The target is a putative cysteine synthase from Sinorhizobium fredii. Its binding site spans several helices and neighbouring loops, mixing nonpolar side chains with polar and charged groups.

Target sequence: MLHTTVTQLIGQTPVMSIDVPGRNATLVLKIEKNNPGGSMKDRMARSMVIAALQDGRLPPGGTIVESSSGNTGTGLALAALEFGLRFIAVVDHHAAPDKIRMMRALGAEIRYVEGDFREDEVAVVERQRLAAQLGAQLPGALFMNQSDNPANPEGYTGLVDELVAQLPDGIDAFVGCVGTGGSMTGISQRLKRNNPAVRTIAVEPAGSIVFGKPGHPYYQSGTGTPAGDEVGKVLDYGCIDEGVQVTDTQAFETARYIARRKGLLVGGSTGGAIYKALEFIGAGKLTGTVVTTVADGGEKYLGTIFDEEWMAKRRLLDPAIAAQLDGWLFGKARAA

The starting design, a helical minibinder of 116 residues: SPEELFRQAYKYLLMGRFEEALKRLEEVVKENPDHPRALYNIALVHFWQGNTEKSIETFERAIEVDPSNVLYWAWLAFLLYKTGRPEEARKVLEEGLQRFPESERLKELLERLKKE

The predicted pose of the binder on its target:
Amino acid sequence: MLHTTVTQLIGQTPVMSIDVPGRNATLVLKIEKNNPGGSMKDRMARSMVIAALQDGRLPPGGTIVESSSGNTGTGLALAALEFGLRFIAVVDHHAAPDKIRMMRALGAEIRYVEGDFREDEVAVVERQRLAAQLGAQLPGALFMNQSDNPANPEGYTGLVDELVAQLPDGIDAFVGCVGTGGSMTGISQRLKRNNPAVRTIAVEPAGSIVFGKPGHPYYQSGTGTPAGDEVGKVLDYGCIDEGVQVTDTQAFETARYIARRKGLLVGGSTGGAIYKALEFIGAGKLTGTVVTTVADGGEKYLGTIFDEEWMAKRRLLDPAIAAQLDGWLFGKARAA
Amino acid sequence: SPEELFRQAYKYLLMGRFEEALKRLEEVVKENPDHPRALYNIALVHFWQGNTEKSIETFERAIEVDPSNVLYWAWLAFLLYKTGRPEEARKVLEEGLQRFPESERLKELLERLKKE
Repeated sequence: MLHTTVTQLIGQTPVMSIDVPGRNATLVLKIEKNNPGGSMKDRMARSMVIAALQDGRLPPGGTIVESSSGNTGTGLALAALEFGLRFIAVVDHHAAPDKIRMMRALGAEIRYVEGDFREDEVAVVERQRLAAQLGAQLPGALFMNQSDNPANPEGYTGLVDELVAQLPDGIDAFVGCVGTGGSMTGISQRLKRNNPAVRTIAVEPAGSIVFGKPGHPYYQSGTGTPAGDEVGKVLDYGCIDEGVQVTDTQAFETARYIARRKGLLVGGSTGGAIYKALEFIGAGKLTGTVVTTVADGGEKYLGTIFDEEWMAKRRLLDPAIAAQLDGWLFGKARAA
Repeated sequence: SPEELFRQAYKYLLMGRFEEALKRLEEVVKENPDHPRALYNIALVHFWQGNTEKSIETFERAIEVDPSNVLYWAWLAFLLYKTGRPEEARKVLEEGLQRFPESERLKELLERLKKE
């Protein structure tokens, strides 16, 4: 297919399998890092913009506003370019410089919240408050409000349709990261509509508050709900069979392991989802076709996850993780 | 039914499956050629597919069918401007503002044209 716009390149991403000998399971990775903006958020960003243009909430040549210094911001910058809109990304001083540069390269206007924030709580609230304020005050502007926008989860229904076509023998489980809840909700609802028996497991960082655990700081980006923020209203707990936590060490060591063993550079949240999927497979809790997403690529984390000094300084290295992963991938399930 | 076709088209739009959305919208227009909502969405799909001249023509048709919707005027002016036709865009905005003198959308677009 010859496409004429970049947003037409969103989706139709490949799948890659990792067989788990002796566990009667195959881990299938949906390669969402292949989207033009580098992440699965391209799907929801396009969806939110299209919905707002289609129903008139956003005028032609208008301005979209969002609190994001990560993958959602990149996806919205891309959509804004393609649909002739301005984009204001509201960020704080903890935003990674390379992520800011990426949004600026795509034409985004950057707005910093003011204040001396700890890494965690107050900046998130202030970013969202400023984004809502700009959306309400600037003429022709609209706060996308990804956490409470039904077009967010709806943007992922095409991902499931692709999976069903790519995996005609069926899908037994989905293990996905939960941030706003958009992808977890959109994917899980659609999968369960197709097959109510599918197991859906949501993975959040240790320190995220999505499933009621105490909040604390964590390094995983693009996933979880930090202390001081609200769980996304788009999250449908009813379509999630189990919520689990993954530590930064588990997530990041798994990302490093997959890079070395499979040549696939994945992001930190993907490392967390793979770790938990393999843990469940290794424990005999999941069999058959187990799907997770490669939500973004490891290329964005070369200065962090894949930098030995960065990991060591934060006490995130643990060679025991590779041994655990070897045991799950190449070991046999024990009786009982 | 036309409501079911719109519902199907909307879901395809959110997936970025524009050809499939267009098929449903064109079926609505086949039954009701002067359906302003269908014309609006068809015009948007043409724009999103890079078929800007077809989009302009379809917005012109939407205005003929329903001149009371300011959004059609705003889109037509925007597309004319975007395609290097600023004098035509200005005329559309001026005619729109005669009909909708308090439209902030049309005023903002006209101000953007003046900055050029």

On the target, I50, L53, F83, P59 and P60 offer nonpolar surface, Q54 offers an amide, and E154, D161 and R190 carry charge. All structures and binding changes described here are computational predictions, not observations. Each round makes swaps in the parent, the best design up to that point.

Round 1 swaps M to L at position 15 and K to R at position 82. Binder M15, in helix 1, lies against target T157 and G158, with a backbone hydrogen bond to R46, while binder K82, in helix 5, has no lasting partner. Predicted affinity holds level, and the parent stays. The leucine keeps the backbone bond and rests on target G155 and G158, apparently an even exchange, while the arginine only grazes target L81 through G84.

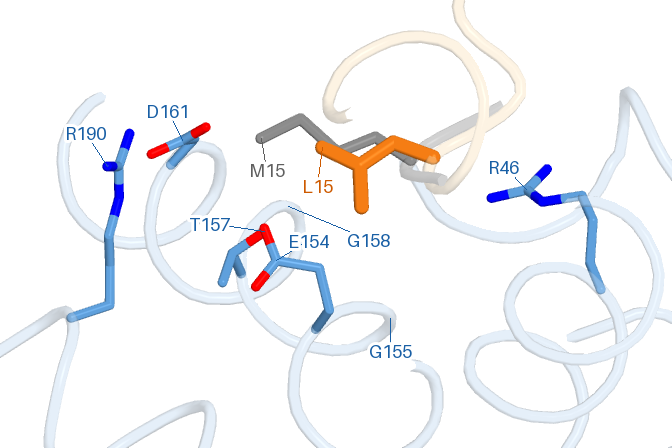
M to L at position 15, with the old side chain gray, the new one orange, and target residues including R46, G155, T157 and G158 blue. In every panel, a dashed line is a polar contact in that particular model; the discussion ignores those that don't recur across predictions.

Round 2 combines R to E at position 61, K to R at position 82 and R to E at position 90. None of the old residues, in helices 4 to 6, engages the target steadily. The variant ranks alongside the parent and is set aside. Both glutamates stay clear of the target and the arginine merely brushes its G84, which probably explains the indifference.

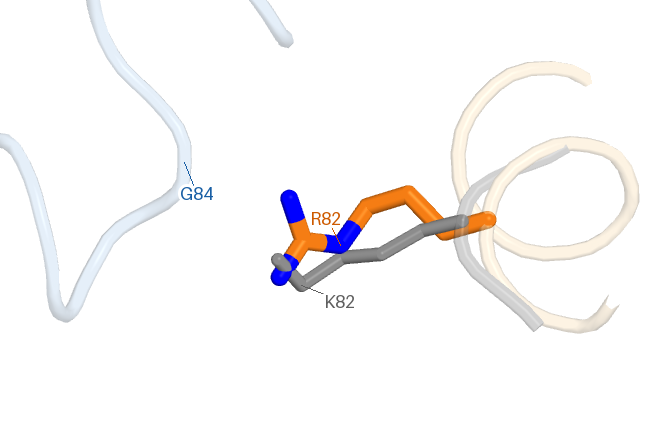
K to R at position 82, beside target G84.

Round 3 changes helix 5, with W to L at position 75 and F to H at position 78. The tryptophan covers target L53 and P60, and the phenylalanine covers P60 and G61. Predicted affinity falls steeply, and both swaps are dropped. The variant cannot be placed reliably on the target, so its contacts are unknown. Aromatic faces stack well on proline, and smaller or more polar replacements plausibly undo that packing, though neither swap can be blamed alone.

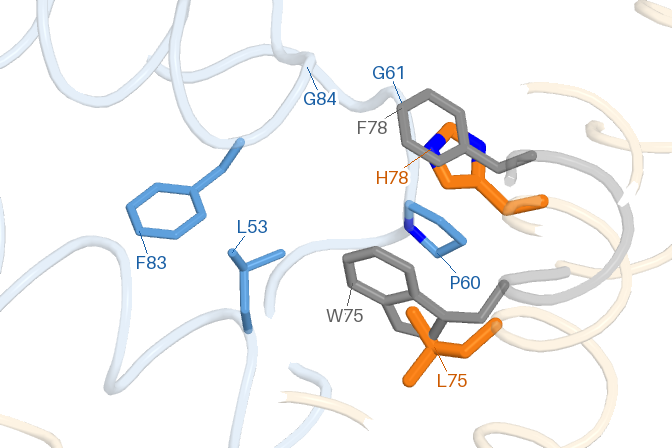
W to L at position 75 and F to H at position 78, near target L53, P60 and G61.

Round 4 pairs F to M at position 47 with K to R at position 82. The phenylalanine, in helix 3, leans on target F83, and the lysine is unengaged. This design ranks slightly better and becomes the parent. The methionine finds no steady partner, and the arginine skims target L81 through G84. These contacts do not explain the gain, especially as the same arginine accompanies no change in earlier rounds.

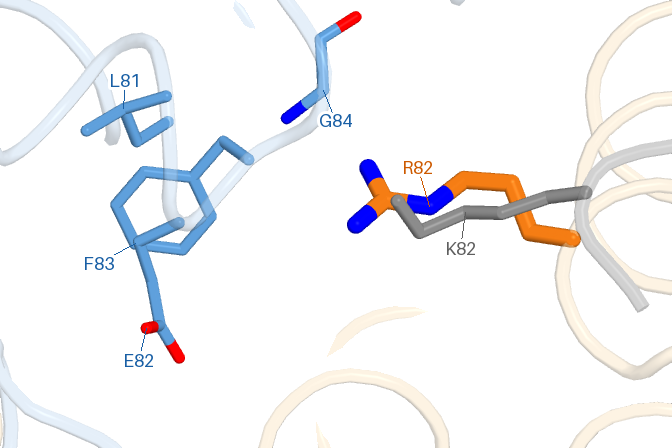
K to R at position 82, with target L81, E82, F83 and G84.

Round 5 tries L to F at position 13 and M to F at position 47. The leucine, in helix 1, lightly touches target I50 and Q54, while the methionine has no lasting contact. The pair underperforms badly in silico and is discarded. Binder F13 presses on target Q54, and binder F47 just reaches target F83. A ring at position 13 may crowd the interface, although its effect is not isolated.

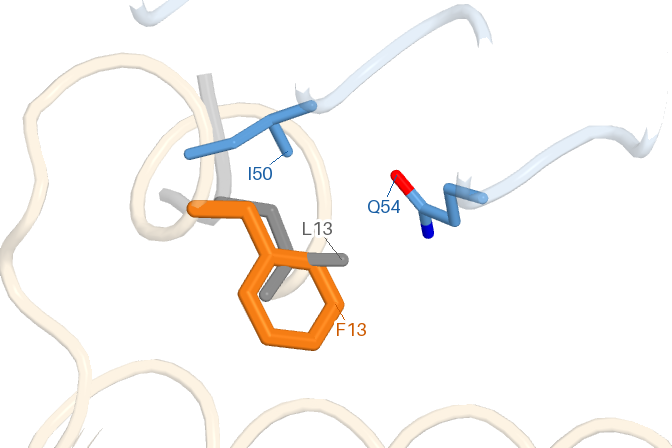
L to F at position 13, with target I50 and Q54.

In round 6, M to F at position 47 comes with L to V at position 71. Of the old residues, only the helix 5 leucine meets the target, at P59. Predicted affinity falls, so the parent stands. Neither new residue holds a contact, suggesting that valine is too short to reach the proline.

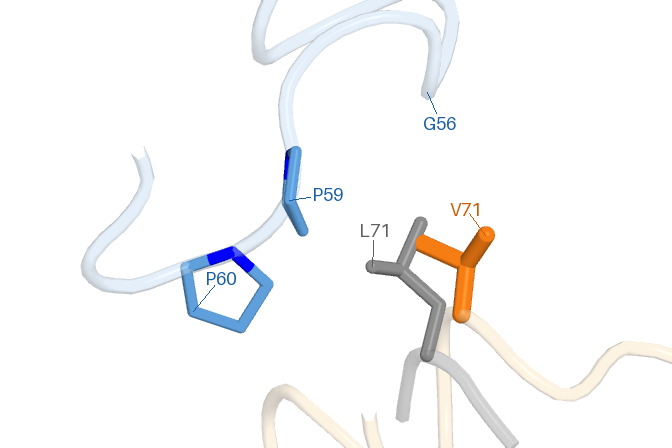
L to V at position 71, near target G56, P59 and P60.

Round 7 joins M to F at position 47 with A to G at position 74. The methionine is free, whereas the alanine, in helix 5, sits on target P60. The variant ranks worse and is not kept. The glycine scarcely meets P60 and the phenylalanine only grazes target F83, although binder K11 gains a salt bridge to target E154. Losing the methyl group likely costs both packing and helix stability.

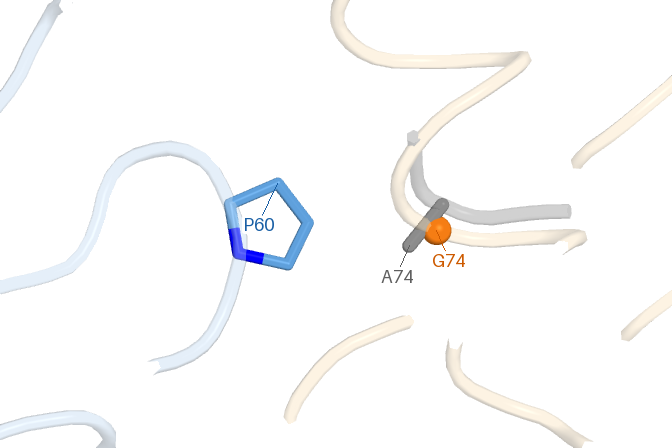
A to G at position 74, beside target P60.

Round 8 makes two swaps in helix 3, R to Y at position 37 and M to F at position 47, where neither old residue has a steady partner. The design slightly underperforms in silico, leaving the parent in place. The tyrosine hydrogen-bonds to target Q54 and the phenylalanine rests on target F83. However, binder L14 and Y40 lose their packing against target I50 and Q54 respectively, which may outweigh the additions.

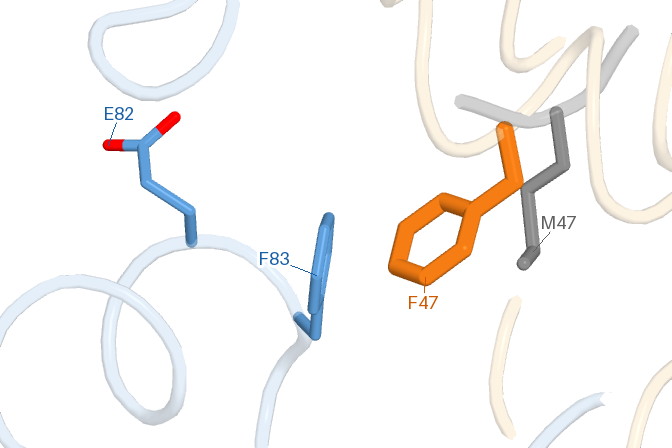
M to F at position 47, with target E82 and F83.

Round 9 brings K to R at position 11, M to R at position 15 and W to F at position 48. The lysine, in helix 1, lies near the like charge of target R193, and the methionine contacts target R46, T157 and G158. The tryptophan, in helix 3, covers target I50, L53 and F83. Predicted affinity rises, and all three swaps enter the parent. Binder R11 brushes target E154. Binder R15 keeps the backbone bond and forms a salt bridge with target D161, though close to the positive R190. The phenylalanine covers the same three residues as the tryptophan. Better charge pairing or a neater ring fit could each be responsible.

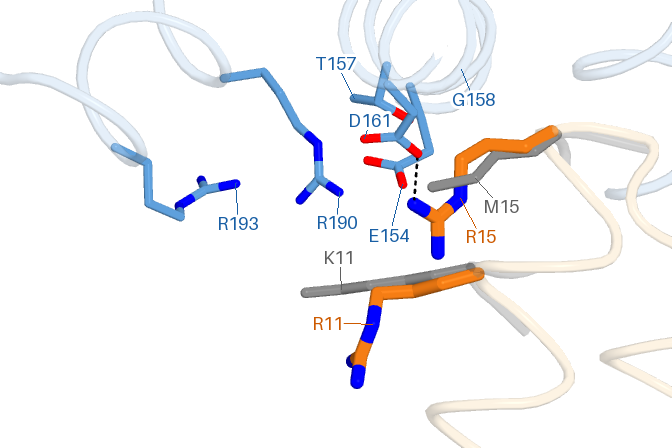
M to R at position 15 and K to R at position 11, near target E154, D161, R190 and R193.

Round 10 tests A to V at position 74, where the alanine rests on target P60. The ranking hardly moves, and alanine is retained. Valine meets the same proline, while binder R82 gains contacts with target L81 and F83. Taken with the glycine variant, this suggests that a methyl group supplies enough packing here.

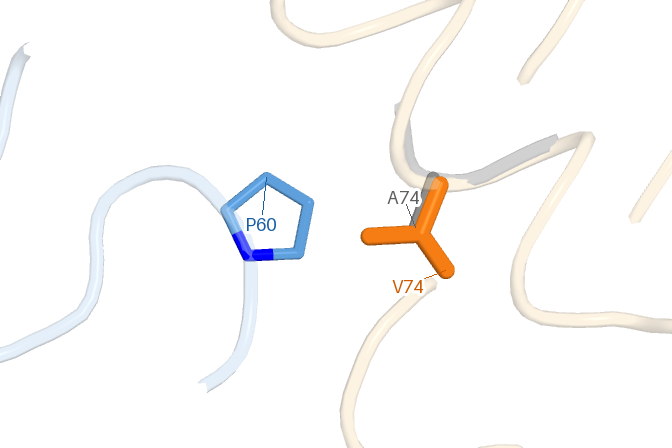
A to V at position 74, beside target P60.

Round 11 swaps L to R at position 5 and L to R at position 113, in helices 1 and 7, where neither leucine engages the target. Predicted affinity is essentially unchanged, as is the parent. The arginines also stay off the interface, and the few contacts gained and lost elsewhere appear to balance.

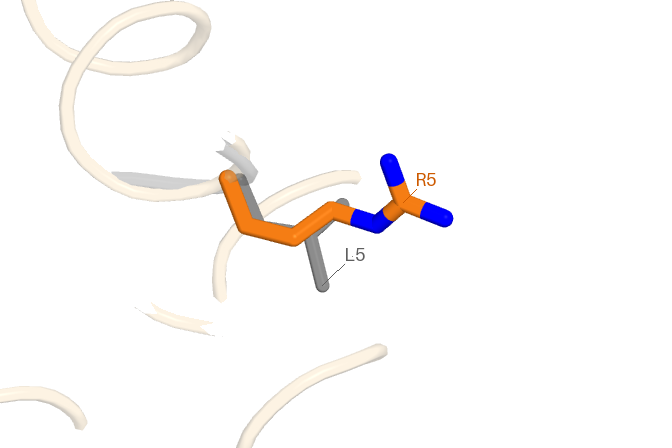
L to R at position 5, with no target residue near enough to draw.

Round 12 makes a single reversal, R to K at position 11, where the arginine lightly touches target E154. The variant matches the parent in silico and is not adopted. Lysine makes the same glancing contact, so arginine here seems unnecessary for the gain in round 9.

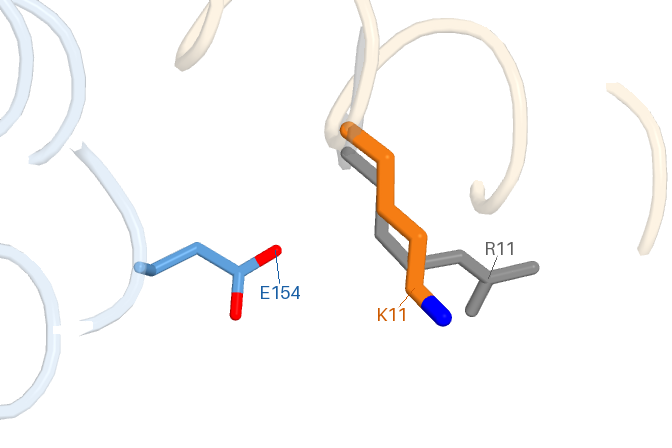
R to K at position 11, beside target E154.

Round 13 couples M to F at position 47 with K to E at position 115. In this parent the methionine grazes target F83, and the lysine, in helix 7, has no partner. Predicted affinity rises slightly, giving a new parent. The phenylalanine settles against target F83, while the glutamate remains free. Ring packing may help, but position 47 never changes alone and the opposite swap accompanies a slight gain in round 4, so any preference seems to depend on context.

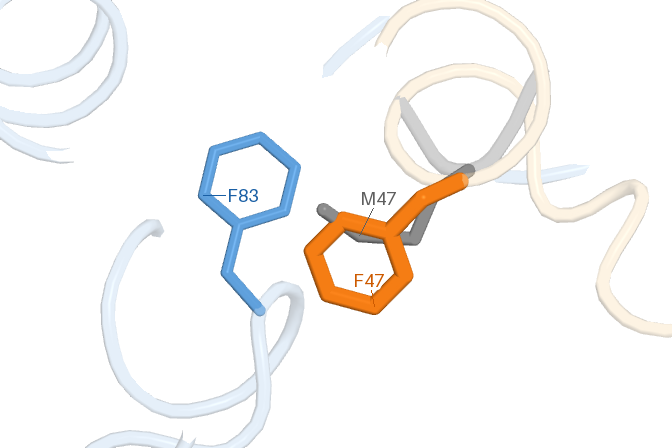
M to F at position 47, beside target F83.

Round 14 applies R to K at position 11, R to M at position 15 and E to K at position 115. Of the old residues, only R15 holds the target steadily, through R46, T157, G158 and D161. The design ranks about the same, and the parent is kept. The methionine gives up the salt bridge to target D161, while binder K11 forms one with target E154. The bridges may compensate for each other, or binder F48, still present, may underlie the gain in round 9.

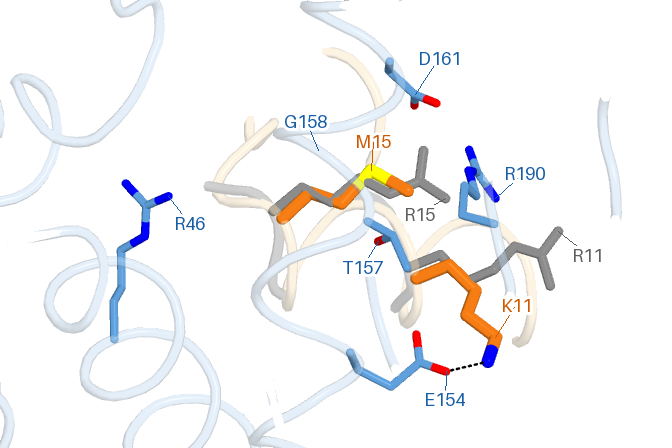
R to M at position 15 and R to K at position 11, near target R46, E154, T157 and D161.

Round 15 introduces R to E at position 7, T to D at position 52 and L to R at position 113. The old residues, in helices 1, 4 and 7, lack lasting target contacts. No real change in predicted affinity follows, and the swaps are left behind. Their replacements are equally unengaged, so these charges probably lie too far from the site to matter.

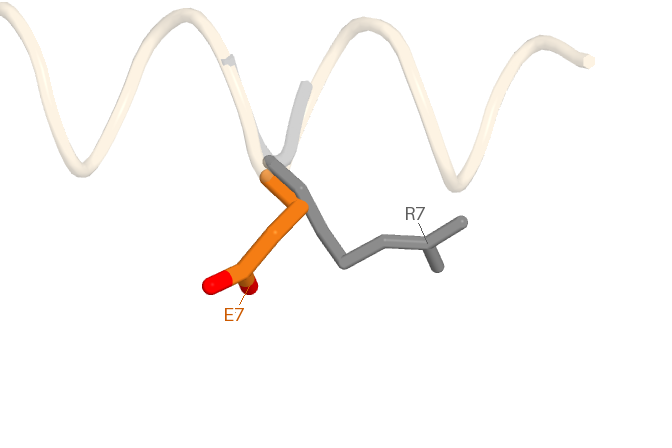
R to E at position 7, with no target residue close enough to show.

The best design overall comes from round 13 and ranks far better than the start. It carries R11, R15, F48, R82 and E115, with the original F47 restored.

Its sequence: SPEELFRQAYRYLLRGRFEEALKRLEEVVKENPDHPRALYNIALVHFFQGNTEKSIETFERAIEVDPSNVLYWAWLAFLLYRTGRPEEARKVLEEGLQRFPESERLKELLERLKEE

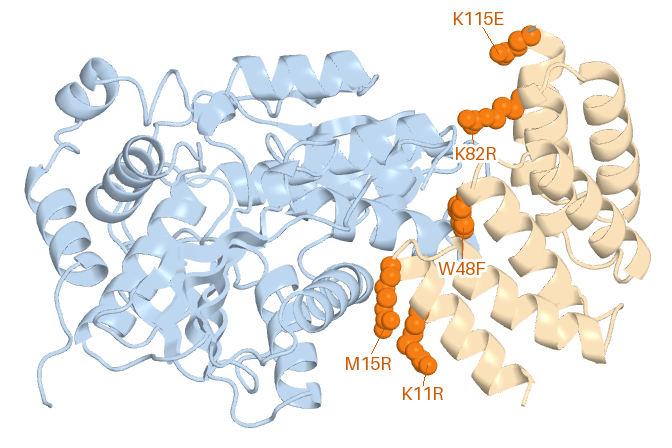
The final complex, with the target pale blue, the binder pale orange and side chains that differ from the start as orange spheres.

The predictions favor a binder that covers the target's nonpolar surface closely. Around target P59 and P60, that means aromatic rings at binder positions 75 and 78, leucine's reach at 71, and alanine or valine at 74. Target I50, L53 and F83 suit phenylalanine at binder position 48, with phenylalanine or methionine at 47. Binder L14 on target I50, and binder Y10, Y40 and N41 around target Q54, also carry the modelled interface, though none is varied. Binder position 15 accepts methionine, leucine or arginine, each keeping the backbone bond to target R46.

The predictions disfavor designs that replace both helix 5 rings, shorten position 71, put glycine at 74 or add a ring at 13, and mildly disfavor the one with tyrosine at 37, although each of these comes from paired swaps. Changing charges away from the site offers little predicted benefit.